User: Here is the target, an anti-sigma factor antagonist from Streptomycetaceae: MAPLAVEVRRTPSNAAVCTLSGDLDIETLEPAREALDHLLAQRPPALVVDLGRVDFCDSSGLNLLLQTRMAAAEADLPFHLAALSGPVRHLLELTGAKAVFTIHDTVDAALPADR

And here is the starting nanobody: QVQLQESGGGLVAAGGSLRLSCAASGNILSISSVGWYRQAPGKERELVASITRGGSTRYADSVKGRFTISRDNAKNTVYLAMASLKPEDTAVYYCAAYVWRTVSPPYGTSVLNTYWGQGTQVTVSS

Structure prediction before any mutation:
Amino acid sequence: MAPLAVEVRRTPSNAAVCTLSGDLDIETLEPAREALDHLLAQRPPALVVDLGRVDFCDSSGLNLLLQTRMAAAEADLPFHLAALSGPVRHLLELTGAKAVFTIHDTVDAALPADR
Amino acid sequence: QVQLQESGGGLVAAGGSLRLSCAASGNILSISSVGWYRQAPGKERELVASITRGGSTRYADSVKGRFTISRDNAKNTVYLAMASLKPEDTAVYYCAAYVWRTVSPPYGTSVLNTYWGQGTQVTVSS
Repeated sequence: MAPLAVEVRRTPSNAAVCTLSGDLDIETLEPAREALDHLLAQRPPALVVDLGRVDFCDSSGLNLLLQTRMAAAEADLPFHLAALSGPVRHLLELTGAKAVFTIHDTVDAALPADR
Repeated sequence: QVQLQESGGGLVAAGGSLRLSCAASGNILSISSVGWYRQAPGKERELVASITRGGSTRYADSVKGRFTISRDNAKNTVYLAMASLKPEDTAVYYCAAYVWRTVSPPYGTSVLNTYWGQGTQVTVSS
């Protein structure tokens, strides 16, 4: 089982970008949940999840993304997915969940107009 | 960096109680939150409860109402009080500390590191 690396940064416009690398599954999901909850509590103008380095994602990983989307919506916080890796794209398409997320080809495309 | 030591595990009859302790040392001011996890044989490790630096708590549905997480800042120790124990609570219990580390300049990027204790066995007999 590959570990999950979690990185966060704030952009010049103060948007939060969370980058997940590795496997996003039931055994690795809690660092991701901790990071996403941490960022939501800061109430940034936008939260972007960079999924380009996610090698594997199962239903528990998808559920975390759905839960985060709902929490962001309740906080009136724009929530974006960006740079979907092949495995994540396939899972979203297979489950029909792609339609409920705002998805961008790149992290830069997910950020507010250039600052 | 951060070191964690669990204690308080053991054998207990169903319906009984135990209190686990997680003593933290090292760079403890960097800890964002502490969680208790458990792993039963053949199963995935799961979060049981967590407590943030500000005192907010979270519990797994399977333990809500029976387990209580708390902390003693003077002792740098986080506790898991377990009541109404059931055989399905049998597992190795681990504490984990989540620590944000800023990657070196010029970036303000932070990485989330997790530090684990060695684990303590809890066995609940029927």

Where do they meet?

Reply: The site spans a target strand from Val6 to Arg10, a loop carrying Glu27 and a helix from Glu30 to His38. The nanobody's CDR3 lies against the strand and helix, with further contacts from CDR1, CDR2 and the framework. Numbering is sequential along each chain, not by an antibody scheme. All structures and outcomes here are computed predictions, untested by experiment.

User: Call the best design so far the parent. How does mutating the binder's glycine 108 to serine and serine 110 to tyrosine affect binding?

Reply: The predicted effect is strongly negative. In the parent, Gly108 grazes the target's Val8 and Ser110 makes a backbone hydrogen bond with it. The variant has no reliable pose, so the cause is unclear.

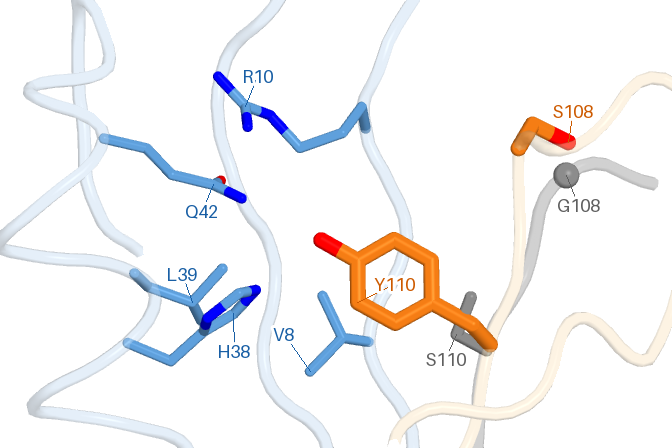
Glycine 108 to serine and serine 110 to tyrosine near the target's Val8 and Arg10, with old side chains gray, new ones orange and target residues blue. Only one of the repeated predictions is pictured each time, with dashes for its possible hydrogen bonds; the text goes by what most predictions agree on, which may be fewer bonds.

User: Do tyrosine 98 to arginine and threonine 109 to isoleucine leave the target more firmly bound?

Reply: Yes, more firmly, as modelled. Tyr98 only brushes the target helix, whereas Arg98 packs against its Pro31 and Glu34. Ile109 keeps threonine's contact with the target's Glu7 and adds Arg9. A positive charge plausibly suits the acidic helix, and isoleucine can cover the aliphatic stems of the strand's side chains. Either could be responsible, and both carry forward.

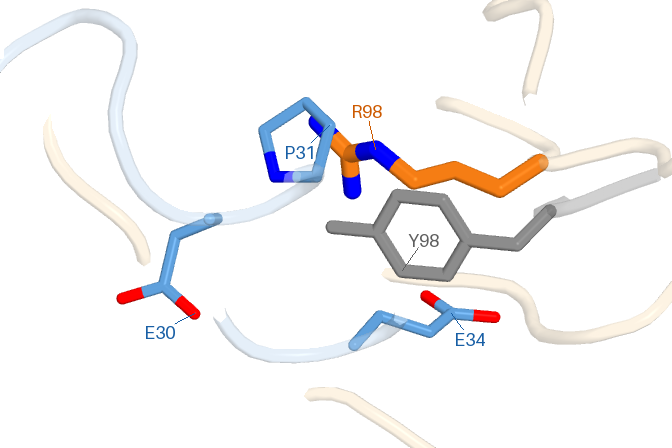
Tyrosine 98 to arginine beside the target's Glu30, Pro31 and Glu34.

User: Would you expect arginine 98 to lysine, tyrosine 107 to phenylalanine, glycine 108 to isoleucine and leucine 112 to serine to destabilise the complex?

Reply: Yes, it is predicted to be much less stable, and no dependable pose emerges. The parent's Arg98 and Leu112 both rest on the target's Pro31 and Glu34, while positions 107 and 108 only skim the strand. Serine is too small to replace leucine's hydrophobic packing, one possible cause among several.

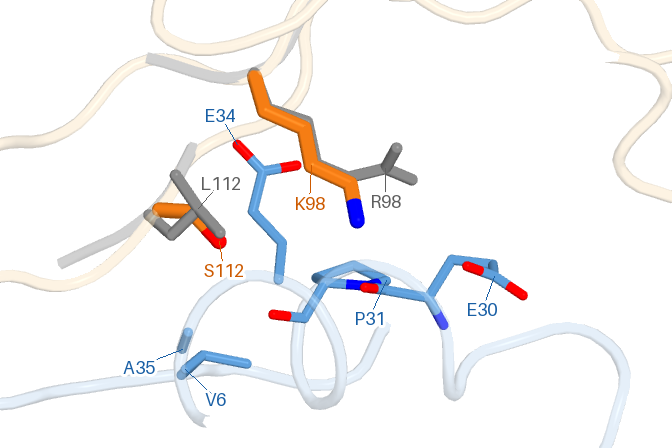
Leucine 112 to serine and arginine 98 to lysine, overlaid on the parent's pose near the target's Val6, Pro31 and Glu34.

User: Do arginine 58 to lysine, arginine 98 to glutamine, glycine 108 to asparagine and threonine 114 to histidine strengthen or weaken binding?

Reply: They are predicted to weaken it greatly, leaving the placement uncertain. In the parent, Arg58 in CDR2 forms a salt bridge with the target's Glu30, and Arg98 lies on the same helix. Gly108 and Thr114 make only glancing contact, so replacing both arginines is the likelier problem.

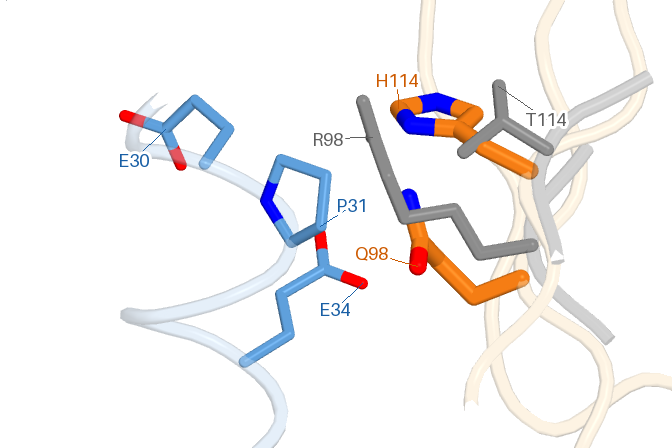
Arginine 98 to glutamine and threonine 114 to histidine near the target's Glu30, Pro31 and Glu34.

User: What impact do glycine 108 to serine and serine 110 to tyrosine have on the current parent?

Reply: A negative one, most likely. Tyr110 keeps the backbone bond to the target's Val8 and adds packing there. Ser108, like glycine, only brushes the strand, now as far as Arg10. These contacts don't explain the predicted loss, and the parent stays.

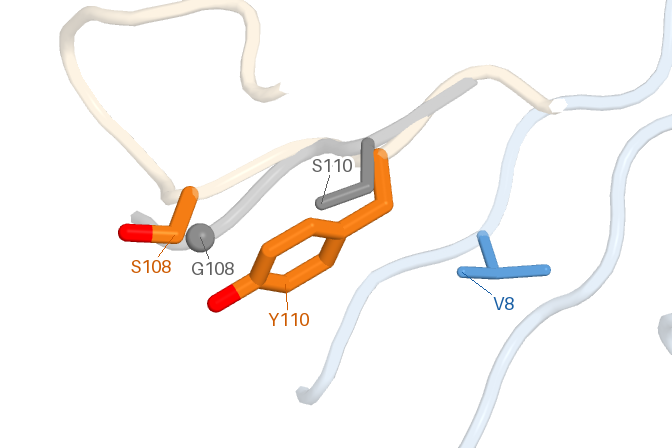
Serine 110 to tyrosine and glycine 108 to serine by the target's Val8.

User: Is the target held more firmly with isoleucine 109 to tyrosine and serine 110 to glutamate?

Reply: No, far less firmly by the prediction, which settles on no clear pose. The parent's Ile109 lies across the target's Glu7 and Arg9, and Ser110 pairs with Val8. A bulky ring may fit poorly there, or a new negative charge may be unwelcome beside hydrophobic Val8.

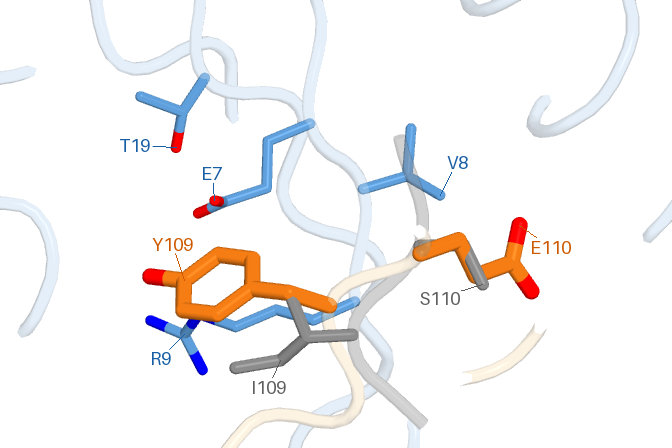
Isoleucine 109 to tyrosine and serine 110 to glutamate, overlaid on the parent's pose by the target's Glu7, Val8 and Arg9.

User: Would tryptophan 100 to threonine and isoleucine 109 to valine destabilise the complex?

Reply: Yes, severely, according to the model, and the binder's position becomes doubtful. Trp100 spans the target's strand and helix, touching Val8, Ala35 and His38. Threonine offers far less surface, which probably matters more than trimming Ile109 over the target's Glu7 and Arg9.

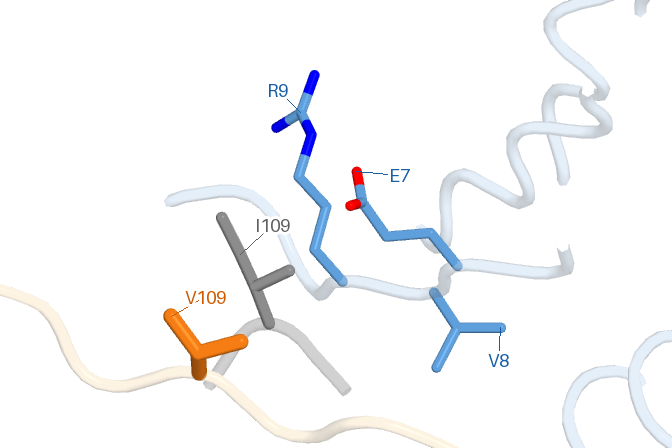
Isoleucine 109 to valine, overlaid on the parent's pose by the target's Glu7, Val8 and Arg9.

User: Do arginine 58 to tyrosine and serine 110 to arginine strengthen or weaken binding?

Reply: Predicted binding is much weaker, with no trustworthy pose. Tyrosine removes Arg58's unfavorable proximity to the target's Arg33, but cannot replace its salt bridge with Glu30. Arg110 also brings a long, charged side chain to where serine pairs with the target's Val8, so the blame may be shared.

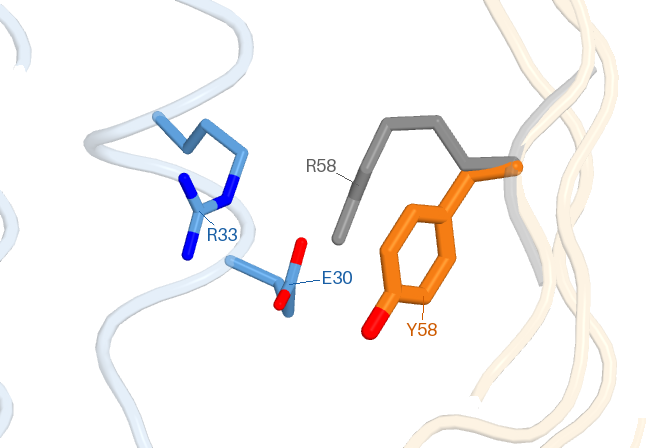
Arginine 58 to tyrosine, overlaid on the parent's pose near the target's Glu30 and Arg33.

User: How would you describe the impact of valine 99 to isoleucine, proline 106 to glutamate, glycine 108 to serine and serine 110 to tyrosine?

Reply: Positive, most likely. Where Gly108 only grazes the strand, Ser108 packs against the target's Arg10 and forms a backbone hydrogen bond with it. Tyr110 keeps the bond to Val8 and adds packing. Positions 99 and 106 have no steady target contact before or after. Yet without those two mutations, the other pair loses on this same parent, so one or both may help CDR3 align with the strand. All four carry forward.

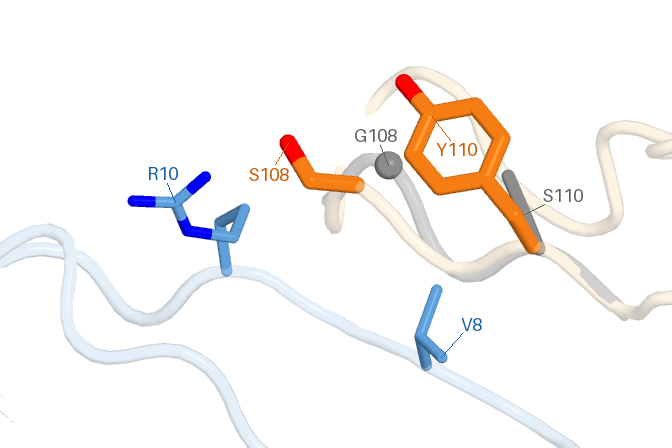
Serine 110 to tyrosine and glycine 108 to serine beside the target's Val8 and Arg10.

User: Do serine 108 to isoleucine and leucine 112 to methionine give a firmer hold?

Reply: No, the computed hold is far weaker. Ile108 loses the backbone bond and packing with the target's Arg10, perhaps because a branched side chain fits badly. Met112 keeps leucine's contacts, including the backbone bond to the target's Val6, and adds Ala35. The binder's Arg98 gains a salt bridge with the target's Glu34, while its Ser32 loses a hydrogen bond there. The gains apparently don't offset the losses.

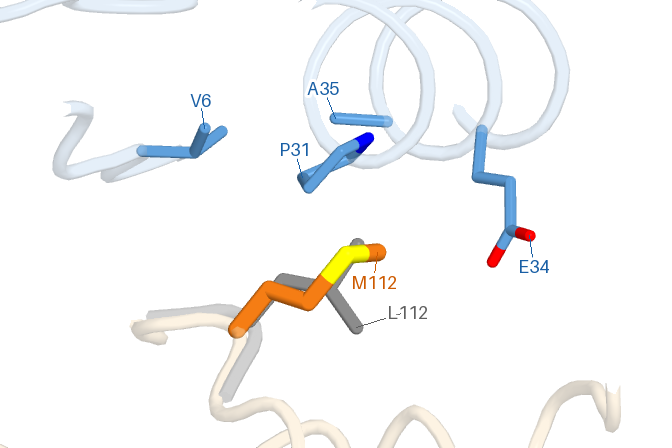
Leucine 112 to methionine among the target's Val6, Pro31, Glu34 and Ala35.

User: Would arginine 58 to lysine and arginine 98 to tryptophan destabilise the complex?

Reply: Yes, a large loss of stability is predicted, and the docking is uncertain. In this parent, Arg58 rests on the target's Arg33, and Arg98 on Glu30, Pro31 and Glu34. Tryptophan puts a rigid, neutral ring beside those glutamates, a plausible mismatch, though the lysine may contribute.

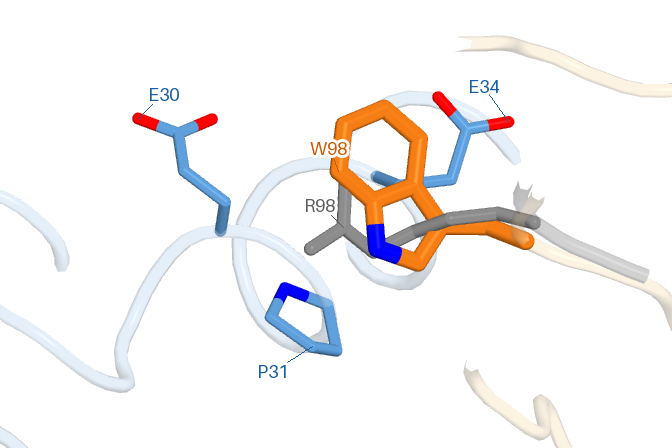
Arginine 98 to tryptophan near the target's Glu30, Pro31 and Glu34.

User: Do arginine 98 to lysine and threonine 114 to asparagine strengthen or weaken binding?

Reply: They are expected to weaken it sharply, again without a convincing pose. Thr114 hardly reaches the target's Pro31, so suspicion falls on position 98. Lysine keeps the charge but lacks arginine's broad, flat guanidinium group, suggesting that shape also matters against this helix.

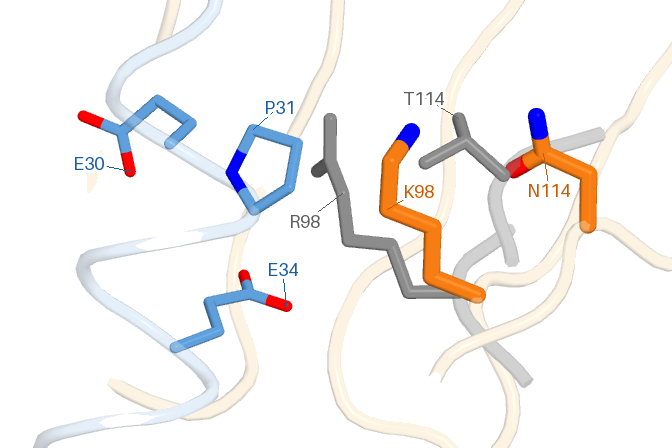
Arginine 98 to lysine and threonine 114 to asparagine by the target's Glu30, Pro31 and Glu34.

User: What is the effect of tryptophan 100 to tyrosine and threonine 114 to valine?

Reply: Very negative, most likely, with no well-defined complex predicted. Tyrosine is aromatic but may be too small to cover the target's Val8, Ala35 and His38 as tryptophan does. Thr114 has little contact to lose, though it could help shape the loop.

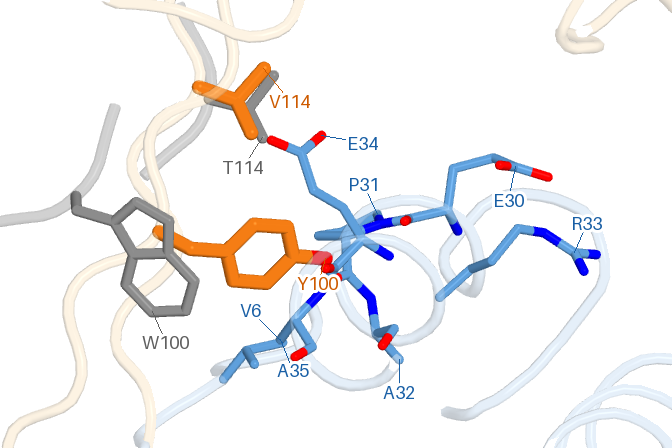
Tryptophan 100 to tyrosine and threonine 114 to valine, overlaid on the parent's pose near the target's Val6, Pro31, Glu34 and Ala35.

User: Do serine 108 to asparagine and asparagine 113 to aspartate leave the target more firmly bound?

Reply: Yes, the prediction is for firmer binding. Asn108 makes the same backbone bond and packing with the target's Arg10 as serine, and position 113 has no lasting target contact either way. The contacts therefore don't explain the gain. This design becomes the parent.

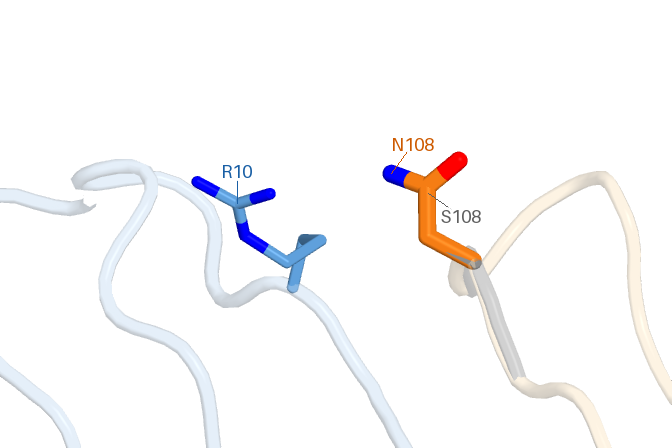
Serine 108 to asparagine beside the target's Arg10.

User: Would arginine 58 to threonine and isoleucine 109 to threonine destabilise the complex?

Reply: Yes, it is likely destabilised. Arg58 forms a salt bridge with the target's Glu30 and packs against Arg33 in this parent, whereas Thr58 holds no steady contact. The binder's Arg45 also loses a backbone hydrogen bond to the target's Glu27. Thr109 still lies on the target's Glu7 and Arg9, so position 58 seems the likelier cause.

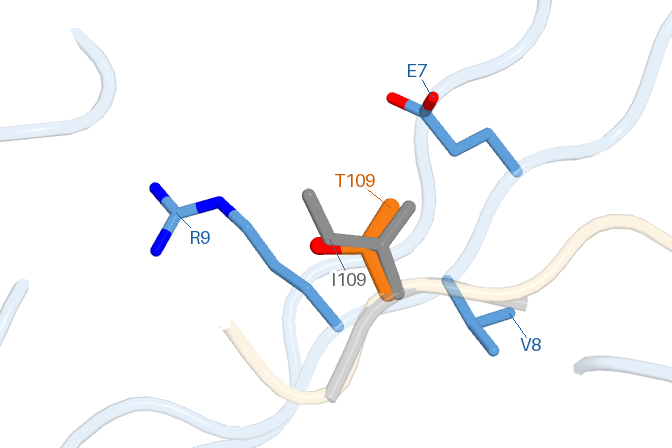
Isoleucine 109 to threonine by the target's Glu7, Val8 and Arg9.

User: Which design comes out best?

Reply: The one that adds Asn108 and Asp113, with Arg98, Ile99, Glu106, Ile109 and Tyr110 carried forward. It has a confidently modelled interface and is predicted to bind far better than the start: QVQLQESGGGLVAAGGSLRLSCAASGNILSISSVGWYRQAPGKERELVASITRGGSTRYADSVKGRFTISRDNAKNTVYLAMASLKPEDTAVYYCAARIWRTVSPEYNIYVLDTYWGQGTQVTVSS

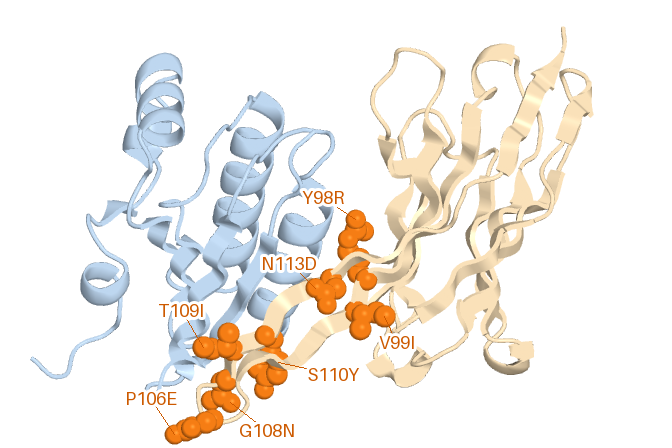
The final complex, with the target pale blue, the binder pale orange and side chains that differ from the start as orange spheres.

User: What does this target want from a binder?

Reply: The predictions favor a CDR3 that pairs with the target strand, with backbone bonds from binder positions 108, 110 and 112 to Arg10, Val8 and Val6. They favor a small polar residue at 108, isoleucine at 109 and leucine at 112. Tyrosine at 110 appears in improved designs only alongside Ile99 and Glu106, so residues away from the interface seem to count too.

Against the helix, they favor the binder's Trp100 bridging to the strand, Arg58 and Arg98 by the target's Glu30 and Glu34, and Ser32 and Ser33 hydrogen bonding to Glu34. They argue against replacing either arginine, even with lysine, shrinking Trp100, or placing isoleucine at 108 or a charge at 110. Every design changes several residues at once, so each of these preferences remains an inference.